# A helical minibinder against UreF

A tryptophan lies at the heart of this site on urease accessory protein UreF from Delftia acidovorans, offering its broad ring to a 70-residue minibinder. All structures and binding effects here come from computation, not measurement.

Target sequence, possibly a single domain of the protein: MADLSIQGLCALLHLASPQLPVGGFSYSQGLEAAIEHGLVTDAGTARTWIADALAHGFARCEAPLWLLLRRAWSAGDEGAVHEWNQWFIASRDSREARAETLQMGWSLHSLLRSVPWGGEAFAPRIAQLGALVEGAGLAYPTAFACACAAVDADEDHALLAYGFAWLENQVAAAIKAVPLGQVAGQSLLLALHPLLEQAVCEARRRASEAPPRLDTMLPQWSVLQARHEHQYSRLFRS

Starting binder: RSLLEKFIEFHDEYEDFAETFIAQAEQEKKYIRKYGNGDDGKIKILDEMIKKVEKLQKEIDDKLEELKSQ

Backbone model:
Amino acid sequence: MADLSIQGLCALLHLASPQLPVGGFSYSQGLEAAIEHGLVTDAGTARTWIADALAHGFARCEAPLWLLLRRAWSAGDEGAVHEWNQWFIASRDSREARAETLQMGWSLHSLLRSVPWGGEAFAPRIAQLGALVEGAGLAYPTAFACACAAVDADEDHALLAYGFAWLENQVAAAIKAVPLGQVAGQSLLLALHPLLEQAVCEARRRASEAPPRLDTMLPQWSVLQARHEHQYSRLFRS
Amino acid sequence: RSLLEKFIEFHDEYEDFAETFIAQAEQEKKYIRKYGNGDDGKIKILDEMIKKVEKLQKEIDDKLEELKSQ
Repeated sequence: MADLSIQGLCALLHLASPQLPVGGFSYSQGLEAAIEHGLVTDAGTARTWIADALAHGFARCEAPLWLLLRRAWSAGDEGAVHEWNQWFIASRDSREARAETLQMGWSLHSLLRSVPWGGEAFAPRIAQLGALVEGAGLAYPTAFACACAAVDADEDHALLAYGFAWLENQVAAAIKAVPLGQVAGQSLLLALHPLLEQAVCEARRRASEAPPRLDTMLPQWSVLQARHEHQYSRLFRS
Repeated sequence: RSLLEKFIEFHDEYEDFAETFIAQAEQEKKYIRKYGNGDDGKIKILDEMIKKVEKLQKEIDDKLEELKSQ
């Protein structure tokens, strides 16, 4: 991991700030539904849920995709940006999750344009993001990785900032919805720091393989399809 | 809740599942064609899965139309 400049650190802290007006990861990873259905009821069950989401969905799919996007932005590879952006959108597990990433992507693009981010040199990147918004849609990690490519920070620190923003959002949701006390929530976030580091390392391994190794949901889809066929049969018994 | 209302809920759930799966499967096929050195076996498996999903989606759509016409 390369040294992080003061300017790079400030930029990453800015992008990861909970005050950034892009919305949150409210529907990602199913935490709110898990709380509603009684699967997450306290700090211990919240930790298990968030740790599993971090170790599996985030580390094995979302974070490697983020790295591929970051590398594509750094290389100026518009085709790869488009391909991985579409892959990320398709990888969302519900309409709500797809809508969330598209709304957050739109919001971040709007912010980057308005401040503006990266000065005049970044303007071509803002235009590229705008083209995605007007086309098939802009995923949040695509926009975030783009913003990070304009700052003096290596991909590991930038991915860590992205992942920390995600993690903090999940903990904030647990604080409100379980609920948890503030101290319990902060203790939970602190306990999850090593798992976020592990997720960054796993994402690097996967993104660096040839070809990149992204866990698909195909095994889960086969089980879910069989369940749906059973549900249909029960509703319309012949 | 009536049978129609239960079925509308199931139809909405399955439509979301089907849309999501097909988008992911089509993207996976593009990935395999680009990087997978022509692994037609995996593409065939994905095509078979897509057909199963599309078949059930059509059955659910047709049944919903039938129930609404009553």

That tryptophan is target W221. Binder helix 1 runs past it, from target Y232 and F236 at one end of the site to W84 and P211 at the other, with helix 2 alongside. Each step mutates the running best, initially the starting binder, and is compared with it.

## The aromatic contacts along the site

Step 1 makes Y31M. Binder Y31 rests against target W84 and P211 and hydrogen-bonds to the P212 backbone. The mutation is expected to lower affinity slightly and is dropped. The binder cannot be placed reliably, but flexible methionine may match these target rings less well than a flat aromatic does.

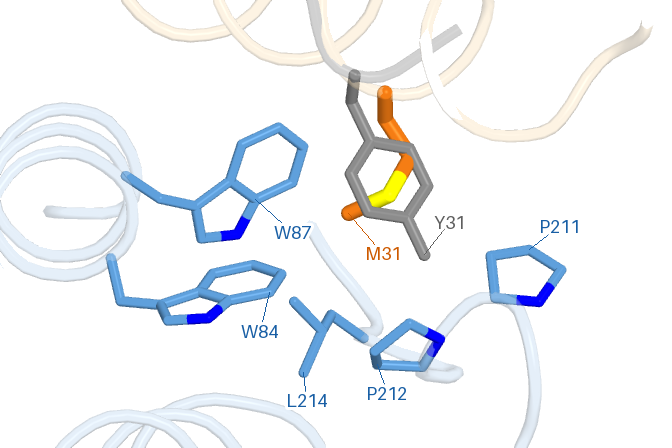
Y31M, with the old side chain gray, the new one orange, and target W84, W87, P211 and P212 blue. The close-ups each come from a single predicted structure, whose polar contacts are dashed; some don't hold up in repeat predictions, and the text doesn't count them.

Step 2 combines F17L, Q27L and L46I. Binder F17 contacts target W221, L224, Q225 and H228, while Q27 meets W87 and A90, and L46 meets L218. Adding these mutations should make binding weaker, so they are left behind. The new contacts are uncertain; loss of the central ring at 17 is one possible cause.

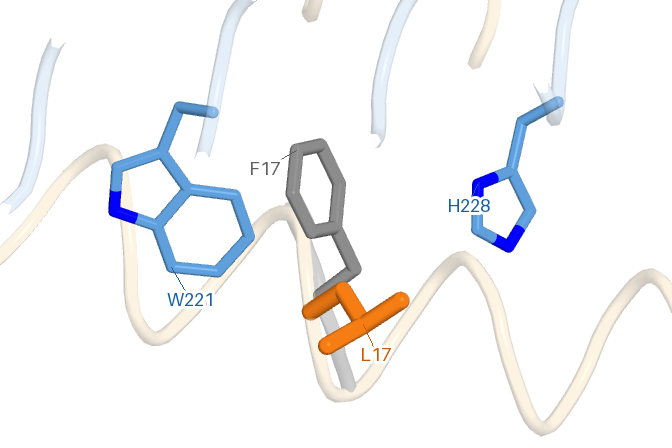
F17L near target W221 and H228, with the old binder overlaid on the new pose.

Step 3 tries F7M, T20E and F21I. Binder F7 lies against target Y232 and F236, T20 touches D93 and W221 and hydrogen-bonds to R98, and F21 covers L218 and W221. The prediction: binding down against the running best, which stays. No dependable pose emerges, though smaller hydrophobic side chains or a new acid near target D93 could contribute.

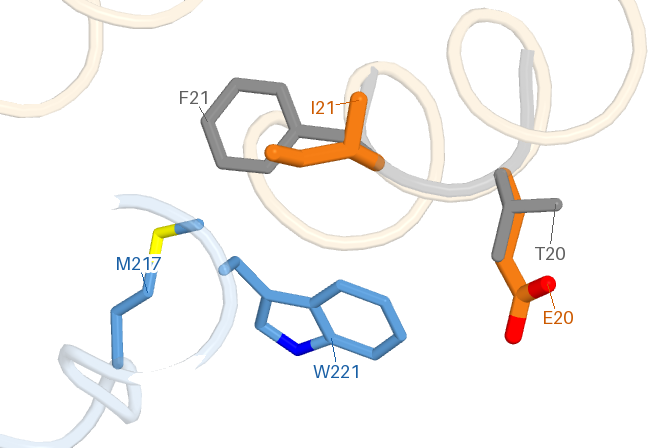
T20E and F21I near target M217 and W221, with the old binder overlaid on the new pose.

Step 4 brings F10M, D12Q and K63M. Binder F10 nestles among target H228, Q231, Y232 and L235, D12 grazes R95, and K63 leans on F236. The set is expected to lower affinity and is discarded. Its geometry is unresolved; losing the well-surrounded F10 ring is a plausible but untested explanation.

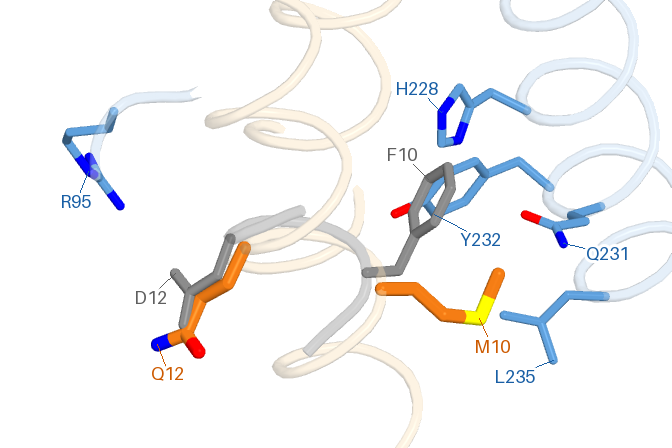
F10M and D12Q with target R95, H228, Q231, Y232 and L235.

## The patches around target Y232 and P211

Step 5 makes L56K in helix 2, where the leucine touches target H228, E229 and Y232. This should make binding weaker, and leucine stays. The lysine has no trustworthy placement. Despite the nearby acid, the position seems to prefer a nonpolar side chain, perhaps because burying a charge is costly.

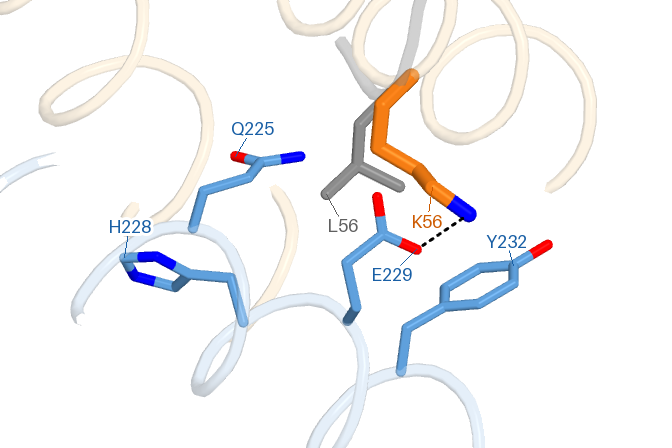
L56K with target Q225, H228, E229 and Y232.

Step 6 makes Y35L, replacing a binder ring that sits against target P211. The computed result: binding down against the running best, so tyrosine remains. Leucine's contacts cannot be assigned, but aromatic faces stack well on proline, which a branched side chain may not reproduce.

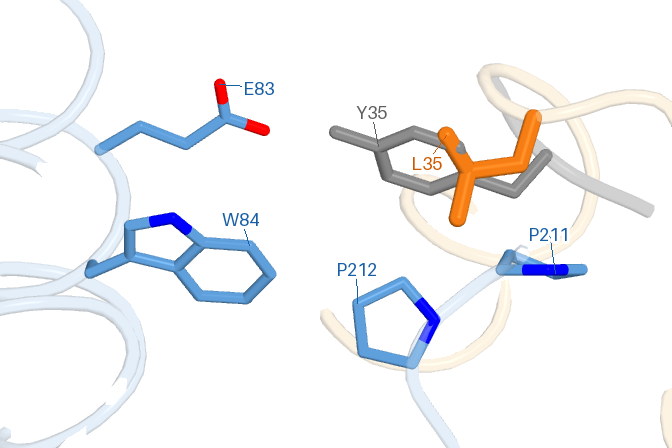
Y35L with target E83, W84, P211 and P212.

Step 7 joins Q24R, Y31F and L56F. Binder Q24 touches target S91, Y31 meets W84, P211 and P212, and L56 meets H228, E229 and Y232. The trio is expected to leave affinity about intact and is not adopted. Without a reliable structure, harmless mutations cannot be told apart from gains and losses that cancel.

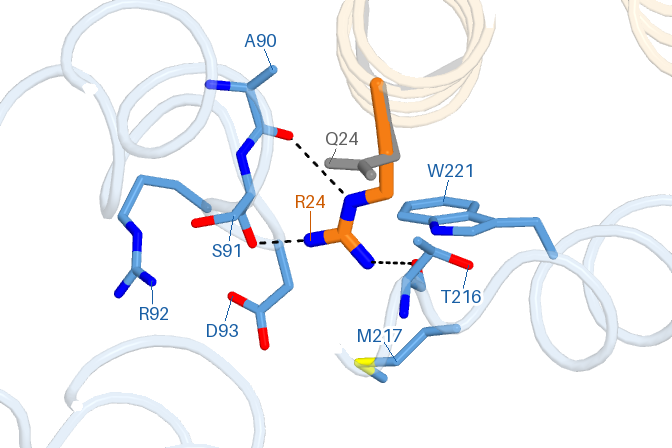
Q24R with target S91, R92, D93, M217 and W221.

## The centre, around target W221

Step 8 combines F21W, E28F and L56D. Binder F21 and E28 share target L218, F21 also reaches W221, and L56 lies against H228, E229 and Y232. Adding these should make binding weaker, and none is kept. The pose is uncertain. Aspartate beside target E229 could be repelled, or the larger rings could crowd the centre.

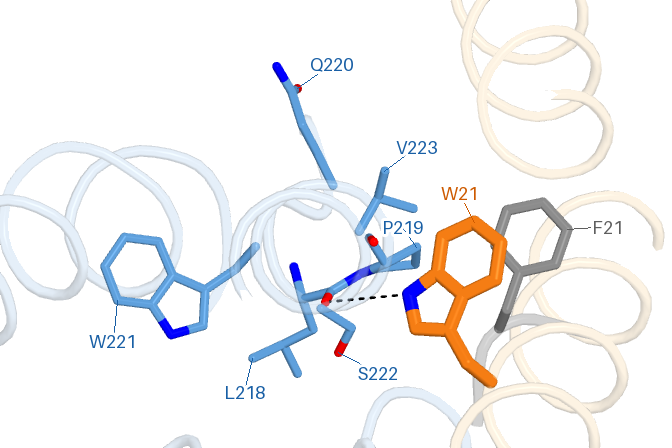
F21W with target L218, P219, Q220 and W221.

Step 9 makes F17Y, adding a hydroxyl to the binder ring that contacts target W221, L224, Q225 and H228. The prediction: binding slightly up against the running best, and F17Y is carried forward. Y17 hydrogen-bonds to target W221 and Q225 while still touching L224 and H228, and binder Q24 gains a hydrogen bond to the target M217 backbone. The hydroxyl probably helps by finding polar partners while the ring preserves the packing.

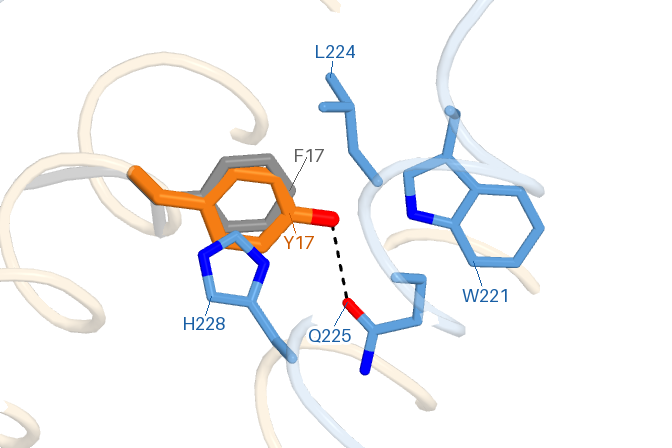
F17Y with target W221, L224, Q225 and H228.

Step 10 applies F21L, Q27M and Y31F. Binder F21 covers target L218 and W221, Q27 meets Q86, W87 and A90, and Y31 touches W84, P211 and P212, hydrogen-bonding to the P212 backbone. The set is expected to raise affinity and becomes the running best.

L21 keeps its partners and adds target M217, which binder T20 now touches too. M27 and F31 retain their neighbours, although the bond to P212 is gone. Methionine may suit the nonpolar W87 and A90 surface better than glutamine, but no single mutation can take the credit.

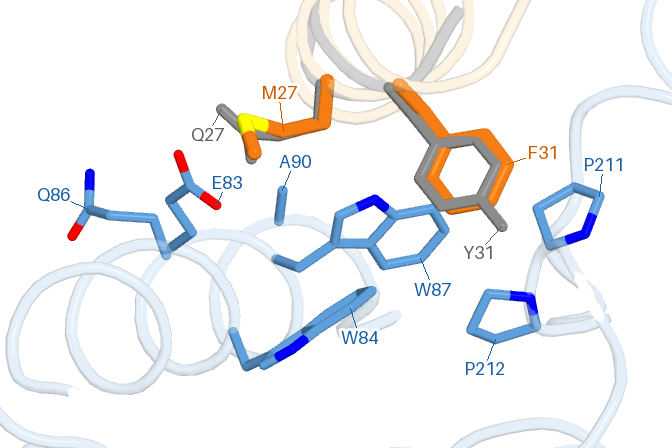
Y31F and Q27M with target W84, Q86, W87, A90, P211 and P212.

## The charged edge at target R95 and the flanking patches

Step 11 introduces E15D, D16N and L56F. Binder E15 only brushes target R95. D16 touches S94 and R95, hydrogen-bonds to the R95 backbone and forms a salt bridge with R98, while L56 meets H228, E229 and Y232. Adding these should make binding tighter, and all are kept.

N16 loses the salt bridge, holds the backbone bond and gains a hydrogen bond to target E96. D15 stays peripheral, F56 lies against target E229 and Y232, and binder L3 and K6 now reach target L235. Removing a negative charge near E96 may help, as may pairing a ring with Y232, though L56F also appears in the neutral step 7.

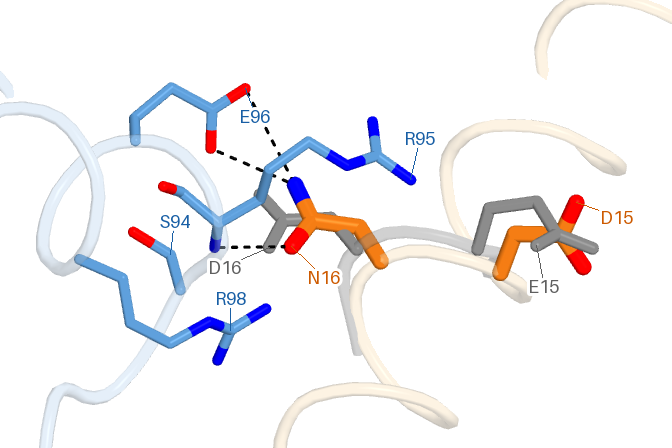
D16N and E15D with target S94, R95, E96 and R98.

Step 12 tries F7A, M27Q and L46F. Binder F7 contacts target Y232, L235 and F236, M27 spans Q86, W87 and A90, and L46 skims L218. The modelled result: binding down against the running best, which stands. A7 reaches only F236, Q27 loses Q86, and binder L3 leaves F236. F46 settles onto L218, apparently too little to offset the lost packing.

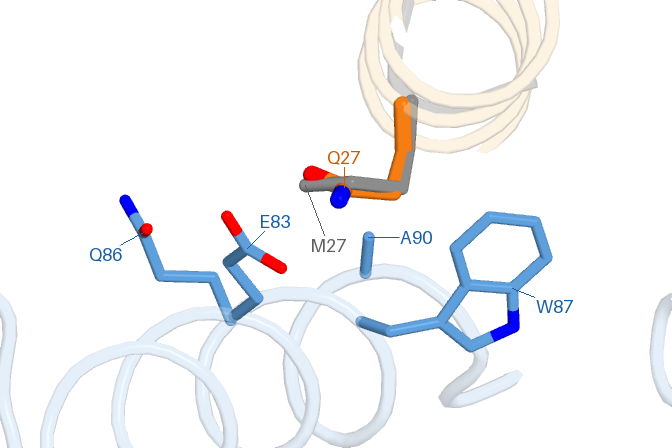
M27Q with target E83, Q86, W87 and A90.

Step 13 takes F7A and M27Q with I8E. Binder F7 and M27 start from the same contacts, and I8 has no lasting target partner. The combination is expected to lower affinity and is dropped. A7 and Q27 shed the same partners as before, and E8 finds none. The shared pair is the likely cause, though its members are never separated.

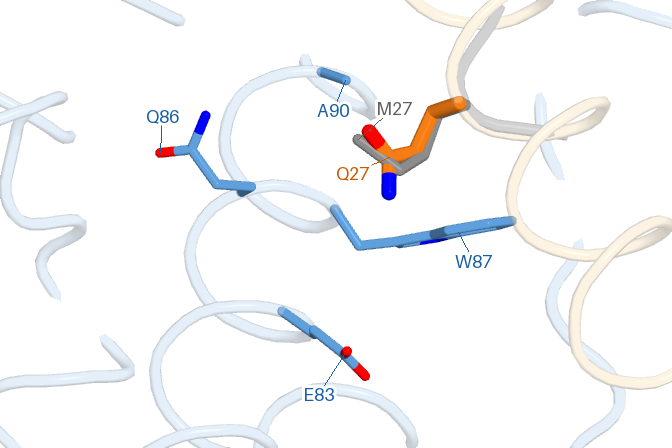
M27Q beside target E83, Q86, W87 and A90.

Step 14 combines D15E, T20E and V53H. Binder D15 and V53 make glancing contact with target R95 and Q225 respectively, while T20 fits against D93 and M217 and hydrogen-bonds to R98. These mutations should make binding far weaker, and they are discarded. No credible pose results. T20E also features in step 3, suggesting that a longer, acidic side chain fits poorly beside target D93, but H53 could contribute too.

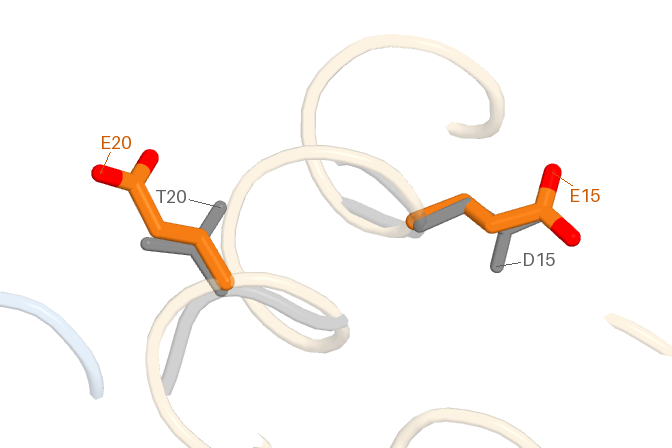
T20E and D15E, with the old binder overlaid on the new pose and no target residue near enough to draw.

## The loops around target M217 and D93

Step 15 makes L21V, where binder leucine touches target M217, L218 and W221. The prediction: binding roughly flat against the running best, so L21 stays. Valine reaches only M217, while binder Q24 gains a hydrogen bond to target T216. Such adjustments may compensate for the smaller side chain.

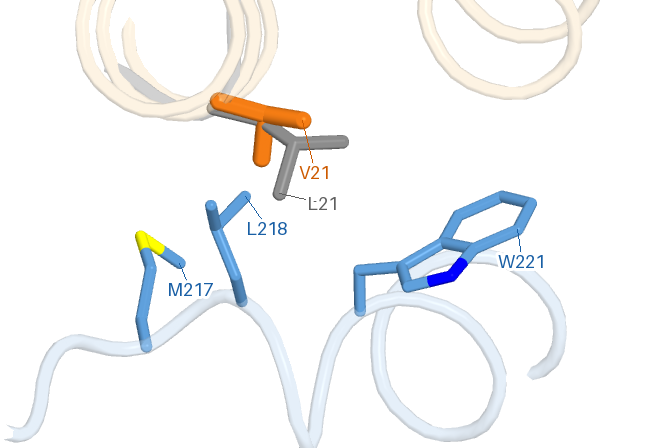
L21V with target M217, L218 and W221.

Step 16 brings F10Y, E19Q and Q24M. Binder F10 sits among target H228, Q231, Y232 and L235, E19 forms salt bridges with R95 and R98, and Q24 hydrogen-bonds to the backbones of S91, R92 and M217. The set is expected to leave affinity essentially intact and is not adopted.

Y10 adds a hydrogen bond to the target H228 backbone, Q19 trades the salt bridges for a hydrogen bond to R98, and M24 lies against S91, D93, M217 and L218 without the backbone bonds. Gains and losses may balance.

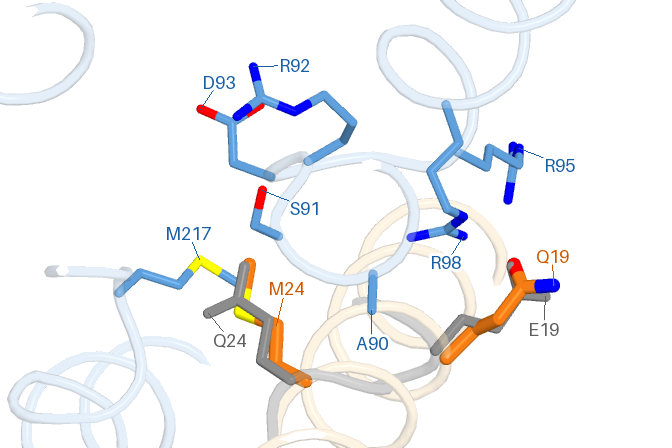
Q24M and E19Q with target S91, R92, D93, R95, R98 and M217.

## The whole interface

The overall best design comes from step 11 and carries E15D, D16N, F17Y, F21L, Q27M, Y31F and L56F. It is predicted to bind far better than the start, with moderate confidence in the modelled interface.

Final binder: RSLLEKFIEFHDEYDNYAETLIAQAEMEKKFIRKYGNGDDGKIKILDEMIKKVEKFQKEIDDKLEELKSQ

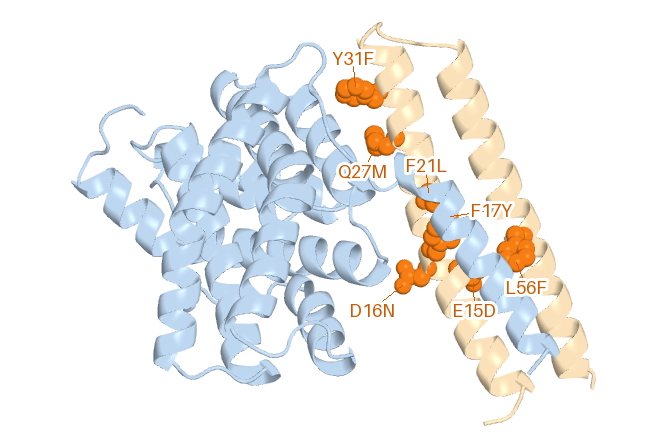
The final complex, with the target pale blue, the binder pale orange and the mutated side chains as orange spheres.

The predictions favor a long nonpolar face with aromatic ends: binder F7 and F10 against the target's Y232 patch, and rings at 31 and 35 against target P211. The hydroxyl at 31 appears dispensable. At the centre they favor tyrosine at binder 17, bonding to target W221 and Q225, a slight gain and the only one traced to a single mutation. Leucine or valine suffices at 21.

With less certainty, because these mutations come in groups, they favor binder methionine at 27 over target W87, neutral asparagine at 16 beside E96, threonine at 20 beside D93, and phenylalanine at 56 against Y232. They argue against a charge at binder 56, glutamate at 20, alanine at 7 together with glutamine at 27, and giving up the rings at 31 or 35.